# Nanobody design review: a Burkholderiaceae antibiotic biosynthesis monooxygenase

The starting design was a 116-residue nanobody modelled against an antibiotic biosynthesis monooxygenase from Burkholderiaceae, where it lay across helices, loops and a strand.

Target sequence: MKDRFAAVVHLKIKPEKLDRIKALLSDVGDAMSAEKEFVHAWVHHSKDDPTSLVIYEAWSCDIDYFMENLFSKPYRKTYEAEIASALREERNIEVLDYVQSYPGRRES

Starting nanobody: QLQLVESGGGLVQAGGSLRLSCTASGSAYIMGWFRQGPGKEREFVAYIVVGGGSTYYADSVKGRFTISRDNAKNTLYLQMNSLKSEDTAVYYCAAFGQGRNLSFVWGKGTRVTVSS

A model of the two together, with the target as the first chain:
């Protein structure tokens, strides 16, 4: 039984929807960062395409737990209602198994 | 890729009932219903957590709509009772599919029209 997972989410957003989706993502991110199982998340865009977001997120629970207990939180509902129509391509979420960490050593 | 096929939409008089169905081509963590009424944005209606069976409803449909699932048929249902004109919408099945990658997918929708 796994005690953690990470995911990479690729969002290819229609340009006219970008500001709206970034606002919804900010609301979700603020709320989910308070969950005890939340480890961290990074949101980037492709170097040459600000409408292509890449989200890496890490959780201290397994994916089954996340989908059963955390995905259902009310703060995700608006984002989930709007995201599919805002994308140029279907959302893809790659779920990742933990192998090893390399924390920075410079400040310890 | 997970596919969802809705059925059961139609014309119904206010106060009536209708049952929507959605058959999935694969396993999902969560299945649910959203709807989009004329001139409105798509809104959440209900969902069910497949593994545990927990259900969640929008306030506007609570007590009138019931979401359920037949695991053997891999089919999601929405029983809609006491229908009102404001329930008129295209209803979309949605799911987070299981697999190597999670995918959030939508069906094509089924139209429900509630006449006064």
């Amino acid at each position: 039984m796994k005690d953690r997972f990470a995911a990479v989410v690729h969002l290819k957003i229609k340009p006219e929807k970008l500001d709206r989706i970034k606002a919804l993502l900010s609301d979700v991110g603020d709320a989910m960062s308070a969950e005890k199982e939340f480890v961290h998340a990074w949101v980037h865009h492709s170097k040459d395409d600000p409408t292509s977001l890449v989200i890496y997120e890490a959780w201290s629970c397994d994916i089954d737990y996340f989908m059963e207990n955390l995905f259902s939180k009310p703060y995700r509902k608006t984002y989930e209602a709007e995201i599919a129509s805002a994308l140029r391509e279907e959302r893809n979420i790659e779920v990742l198994d933990y192998v090893q960490s390399y924390p920075g050593r410079r400040e310890s | 890729q997970l596919q969802l096929v809705e059925s059961g939409g139609g014309l119904v008089q206010a106060g009536g009932s209708l049952r929507l169905s959605c058959t999935a081509s694969g396993s999902a963590y969560i299945m649910g219903w959203f709807r989009q009424g004329p001139g409105k944005e798509r809104e959440f209606v209900a969902y069910i957590v497949v593994g545990g069976g927990s259900t969640y409803y929008a306030d506007s449909v609570k007590g009138r709509f019931t979401i359920s699932r037949d695991n053997a048929k891999n089919t999601l249902y929405l029983q809609m009772n006491s229908l009102k004109s404001e329930d008129t919408a295209v209803y979309y099945c949605a799911a987070f599919g299981q697999g190597r990658n999670l995918s959030f997918v939508w069906g094509k929708g089924t139209r429900v029209t509630v006449s006064s």

Numbering is sequential along each chain and follows no antibody scheme. All structures and binding verdicts were computed, not measured.

Binder Y29 rested on the target's helical I63, D64 and M67 and hydrogen-bonded to D64, while binder I30 and F96 covered target M67 and F71. Binder Y47 and Y56 met the target loop at S72, and binder F34, F44 and W106 lay along the helix bearing target K77, A81 and A84. At the target strand, binder N101 hydrogen-bonded to N92, and binder L102 paired backbones with I93.

Each variant was made from the baseline, meaning the best design up to that point.

## 1. Y29F, Y47V and F104T

Relative to the baseline, Y29F, Y47V and F104T were predicted to disfavor complex formation. Y29F removed the hydroxyl that probably bonded to target D64, while the other replacements took rings away from target S72 and R91. Any of these losses could have mattered, but the variant could not be placed reliably, so its contacts were unknown. The starting design stayed.

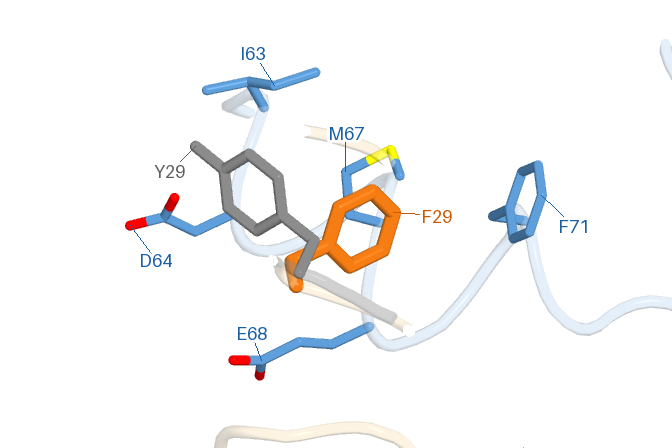
Y29F near target I63, D64, M67, E68 and F71, with the variant laid onto the earlier pose, the old side chain gray, the new one orange and target residues blue. Throughout, dashed lines are the polar contacts of just the one model drawn; the discussion ignores those that don't recur across predictions.

## 2. L102S and V105N

With L102S and V105N, predicted binding held about steady. Binder L102 had nestled against target I63, I93 and V95, whereas binder V105 only grazed target E90. Serine can still pair through its backbone, but the variant's placement was too uncertain to show this, and the old contacts did not explain why losing leucine was tolerated. Neither replacement was kept.

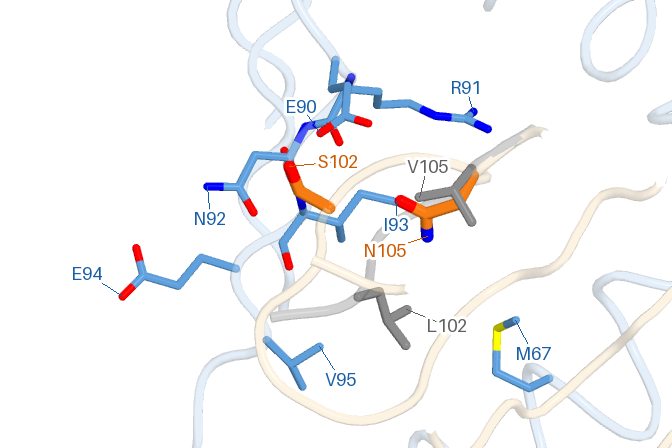
L102S and V105N laid onto the earlier pose, near target M67 and E90 through V95.

## 3. S54V and N101Y

With S54V and N101Y in place, the nanobody was expected to bind better. Binder S54 had lacked a consistent partner, and valine now leaned on target S72. Binder Y101 gave up asparagine's hydrogen bond to target N92 but stayed against E94. Elsewhere, binder E41 gained a salt bridge to target K17, and binder F44 reached target A81. Broader contact may have outweighed the lost bond. This variant became the baseline.

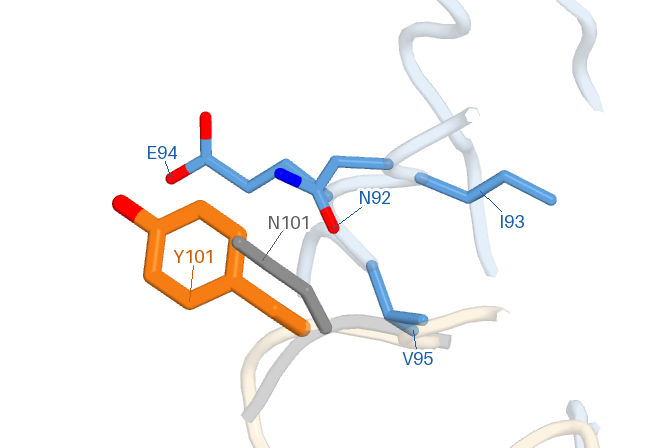
N101Y beside target N92, I93, E94 and V95.

## 4. Y29L, I30Y and Y56S

Y29L, I30Y and Y56S yielded a far looser predicted binder, with no dependable pose. Leucine could not reproduce binder Y29's side-chain bond to target D64, and tyrosine added bulk where binder I30 had met target M67 and F71. Binder Y56 had touched target S72 and bonded to its backbone, a long reach for serine. Lost contacts and crowding were both plausible causes. The baseline stood.

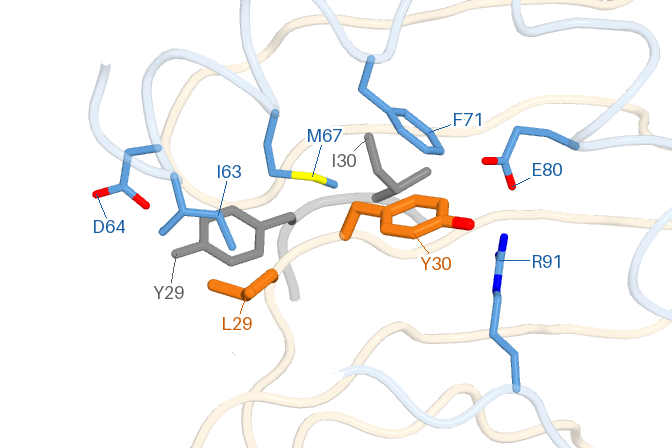
I30Y and Y29L among target I63, D64, M67, F71, E80 and R91.

## 5. S103N

With S103N engineered in, the nanobody was modelled as an essentially unchanged partner. Serine had only brushed target N92, and asparagine found no lasting contact, which suggested that neither contributed much in this setting. Binder W106 lost its contact with target E90 at no evident cost. The replacement was not adopted.

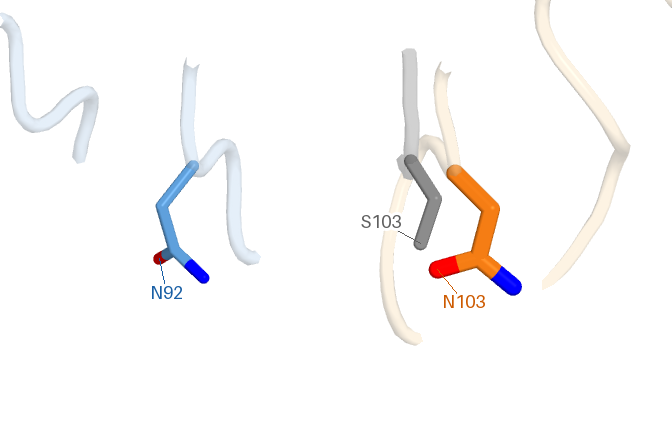
S103N beside target N92.

## 6. Y47A and R100Y

Computed target engagement fell sharply with Y47A and R100Y. In the baseline, binder Y47 lay against target F71, and binder R100 paired backbones with target V95. Alanine removed an aromatic surface, while tyrosine removed a positive charge near target E94 and may have disturbed the pairing. No trustworthy pose emerged to separate these possibilities, and both replacements were dropped.

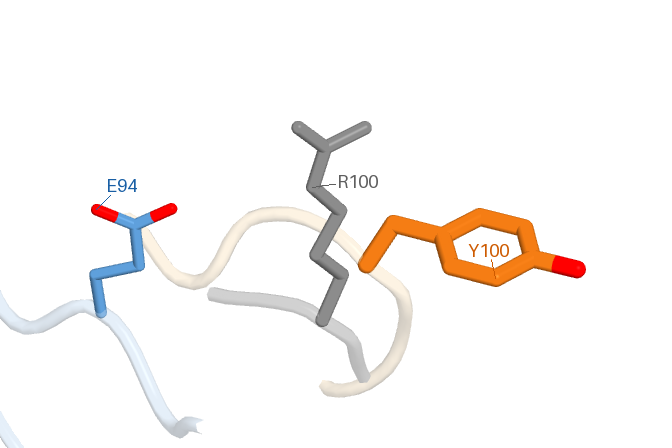
R100Y beside target E94.

## 7. I30F

I30F was predicted to make complex formation less favorable than in the baseline. Isoleucine had fitted against target M67 and F71. Phenylalanine is also hydrophobic, so its larger, rigid shape was the likelier problem, although the variant's uncertain placement left crowding an inference. The baseline kept isoleucine.

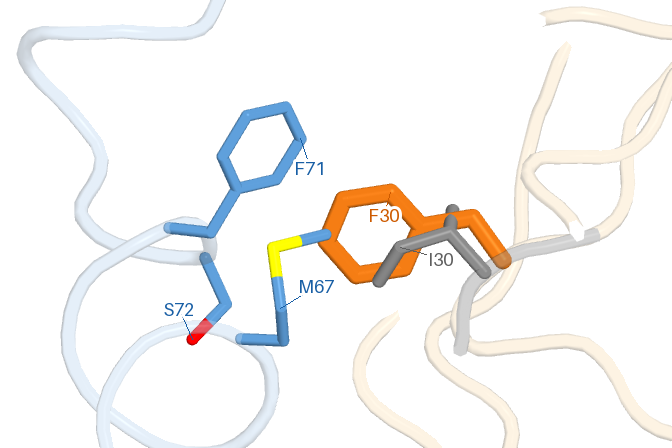
I30F near target M67, F71 and S72.

## 8. G52N

Predicted binding improved with G52N. Glycine had made no stable contact, whereas asparagine hydrogen-bonded to the backbone of target E68. A neutral amide can donate to a backbone carbonyl without being repelled by the acidic side chain beside it, which plausibly suited this helical position. G52N was carried forward.

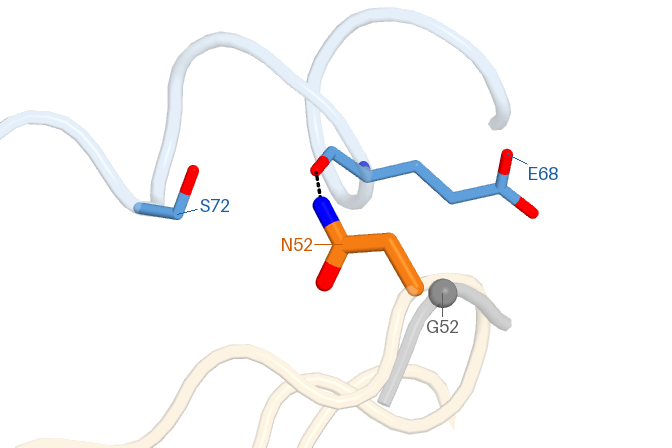
G52N beside target E68 and S72.

## 9. Y29I and R100Y

Carrying Y29I and R100Y, the nanobody was expected to bind far worse. Isoleucine lacked the ring and hydroxyl that binder Y29 had presented to target I63, D64 and M67. Without a reliable pose, the fate of binder R100's backbone bond to target V95 was unknown. Both variants containing R100Y had fared very poorly, but each also lost an interface tyrosine, so blame could not be assigned. The baseline was retained.

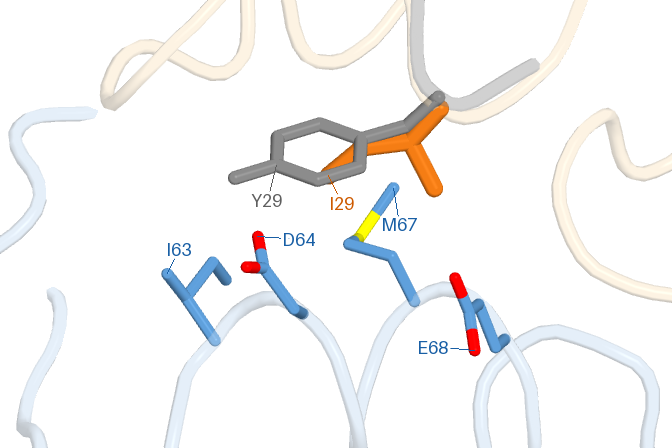
Y29I laid onto the earlier pose, near target I63, D64, M67 and E68.

## 10. I30V

I30V yielded a far tighter binder in the model. Valine, one carbon smaller, kept isoleucine's contact with target F71 and gave up the one with M67. Those contacts alone did not explain so large a gain. Read alongside I30F, the result suggested limited room, where a compact side chain let the surrounding interface settle. This variant became the baseline.

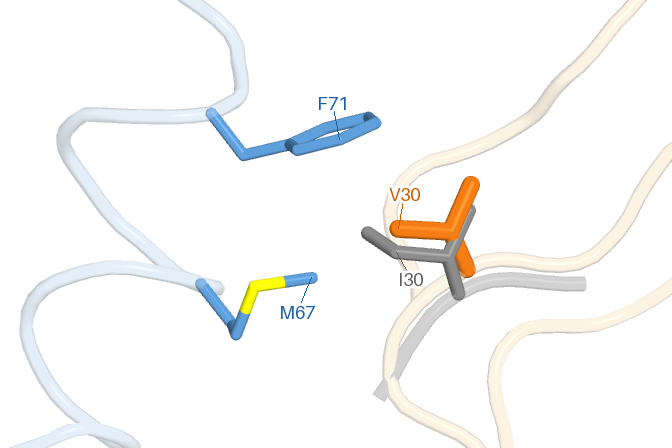
I30V beside target M67 and F71.

## 11. V54L and Y56F

Introducing V54L and Y56F made the nanobody a looser predicted partner. Binder residue 54 still met target S72, and binder residue 56 stayed on target K77, its partner in this baseline. Elsewhere, binder V49 left target S72 and binder L102 left target M67, although binder R42 gained a backbone hydrogen bond to target S85. Either the longer leucine or the missing hydroxyl may have shifted the fit. Neither was kept.

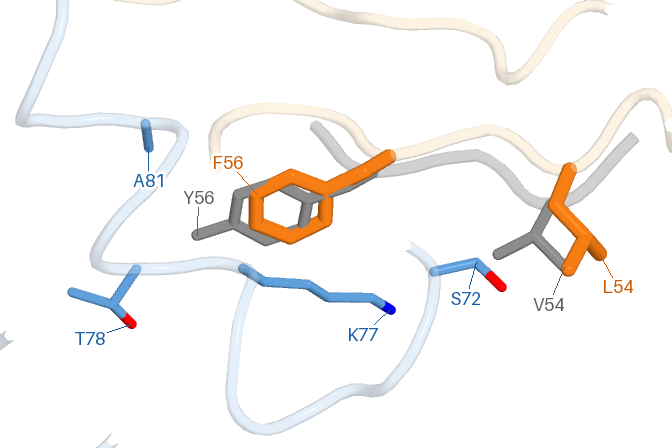
Y56F and V54L near target S72, K77, T78 and A81.

## 12. N52E

N52E greatly reduced modelled engagement. Asparagine had bonded to both the backbone of target E68 and target S72. Glutamate kept the S72 bond but merely rested against E68. Its carboxylate cannot donate to a carbonyl and brings negative charge toward an acidic residue, which offered a likely explanation.

Binder W106 also lost a hydrogen bond to target E90. New contacts with target I63, S85 and N92 did not compensate, and asparagine stayed.

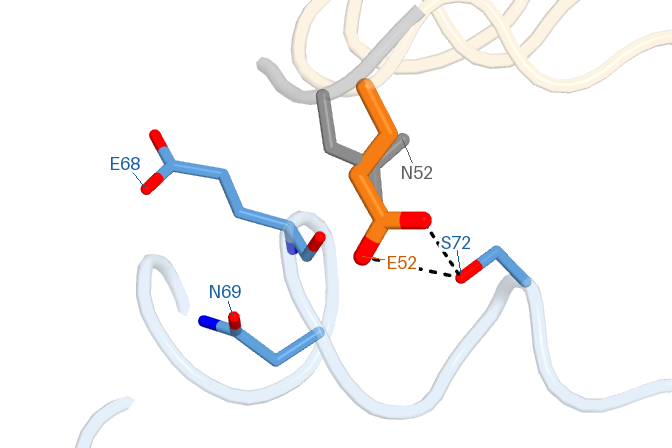
N52E near target E68, N69 and S72.

## 13. V30L and L102N

Against the baseline, V30L and L102N were computed to disfavor the complex. Binder L30 still touched target F71, but binder N102 lost leucine's contacts with target M67, I93 and V95, including the backbone bond. Binder Y29 also parted from target D64 and binder V49 from target S72, while binder E41 gained a salt bridge to target K14.

Losing the strand contact looked costly, yet the earlier L102S variant had been tolerated, so added bulk at binder position 30 was also a candidate. The baseline was unchanged.

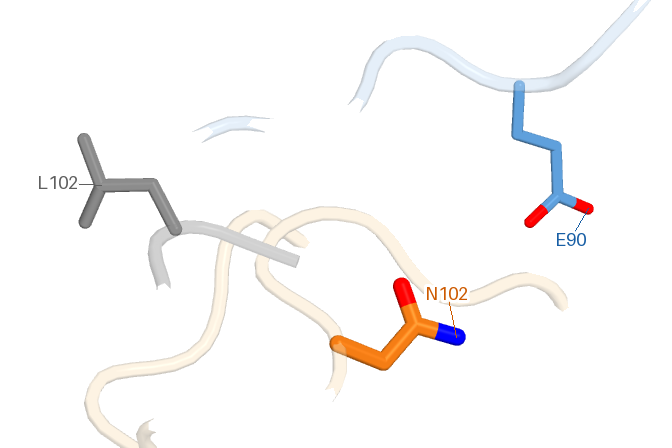
L102N with target E90, the old binder laid onto the new pose.

## 14. F96M and F104Y

Modelled binding improved with F96M and F104Y. Binder F96 had touched target M67, F71 and R91, while methionine kept only F71. Binder Y104 remained peripheral, just skimming target R91.

The new contacts arose elsewhere: binder E41 formed a salt bridge with target K14, binder Y101 reached target N92, and binder S103 bonded to the backbone of target R91. Binder L102 left target M67. Flexible methionine may have eased the binder loop toward the strand, but neither replacement was tested alone. Both were carried forward.

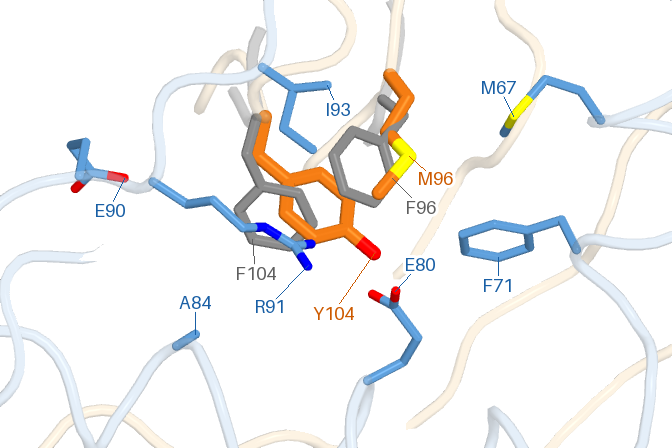
F96M and F104Y among target M67, F71, E80, A84, E90, R91 and I93.

## 15. G97P, Q98K and S103N

With G97P, Q98K and S103N in place, the nanobody was predicted to bind better. Binder positions 97 and 98 had no persistent target contact before or after. Binder S103 had bonded to the backbones of target R91 and I93; asparagine kept the I93 bond and lay against N92.

Proline may have stiffened the loop, and lysine may have complemented an acidic surface. S103N had been neutral alone in an earlier baseline, so its share was unclear. All three entered the baseline.

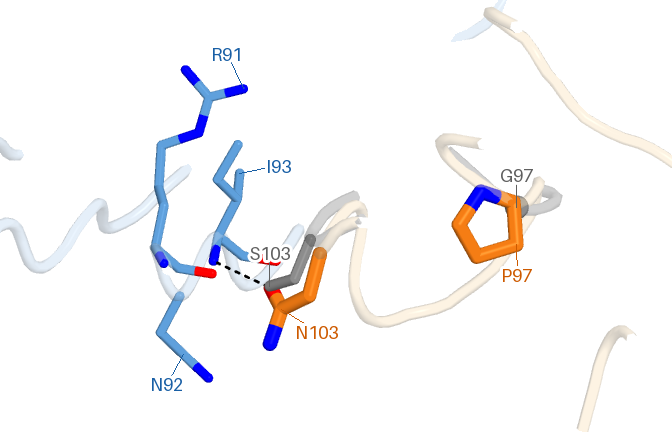
S103N and G97P with target R91, N92 and I93.

## 16. V54S

V54S yielded a binder computed to be about equivalent to the baseline. Valine's contact with target S72 gave way to glancing contacts with S72 and K77, while binder T55 gained a backbone hydrogen bond to target K77. Valine thus seemed dispensable here, hinting that N101Y had mattered more in variant 3, although the background had since changed. The baseline kept valine.

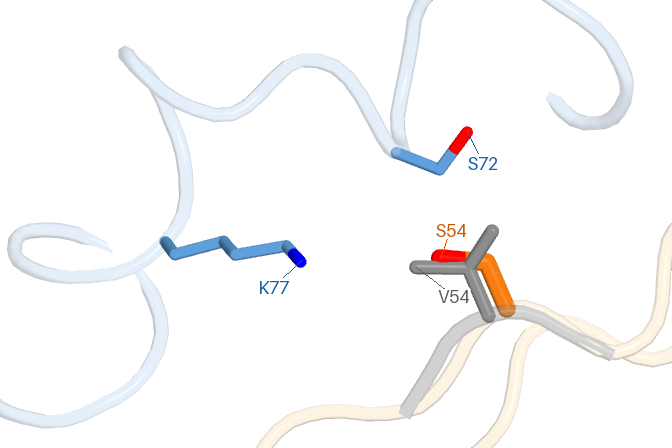
V54S near target S72 and K77.

## The final design and what the target favored

Variant 15 was the best overall: QLQLVESGGGLVQAGGSLRLSCTASGSAYVMGWFRQGPGKEREFVAYIVVGNGVTYYADSVKGRFTISRDNAKNTLYLQMNSLKSEDTAVYYCAAMPKGRYLNYVWGKGTRVTVSS

It carried I30V, G52N, S54V, F96M, G97P, Q98K, N101Y, S103N and F104Y. It was predicted to bind far better than the start, with a confidently modelled interface.

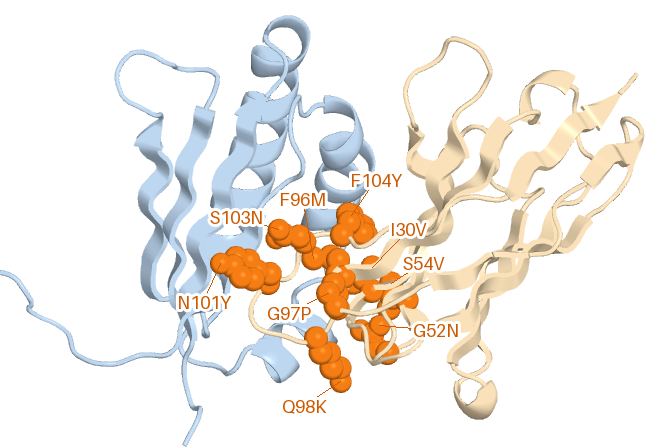
The whole final complex, with the target pale blue, the binder pale orange and side chains that differ from the start as orange spheres.

The clearest preferences came from single replacements. The predictions favored a small hydrophobic side chain at binder position 30, with valine against target F71, and a neutral hydrogen-bond donor at binder position 52, with asparagine reaching the backbone of target E68.

The favored design also kept binder Y29 bonded to target D64, binder Y47 and M96 on target F71, and binder Y56 on target K77 and A81. Along the strand, binder R100 and L102 paired backbones with target V95 and I93, the arginine formed a salt bridge with target E94, and binder Y101 and N103 covered target N92. Support for these aromatic, hydrophobic and polar choices rested on contacts and combined replacements, so it was less direct. Binder position 54 accepted valine or serine.

The predictions argued against a bulky ring at binder position 30 and an acid at 52, and more tentatively against replacing binder Y29, Y47, Y56 or R100. Overall, they favored compact hydrophobic contact at target F71, tyrosines along the helices and backbone pairing with the strand.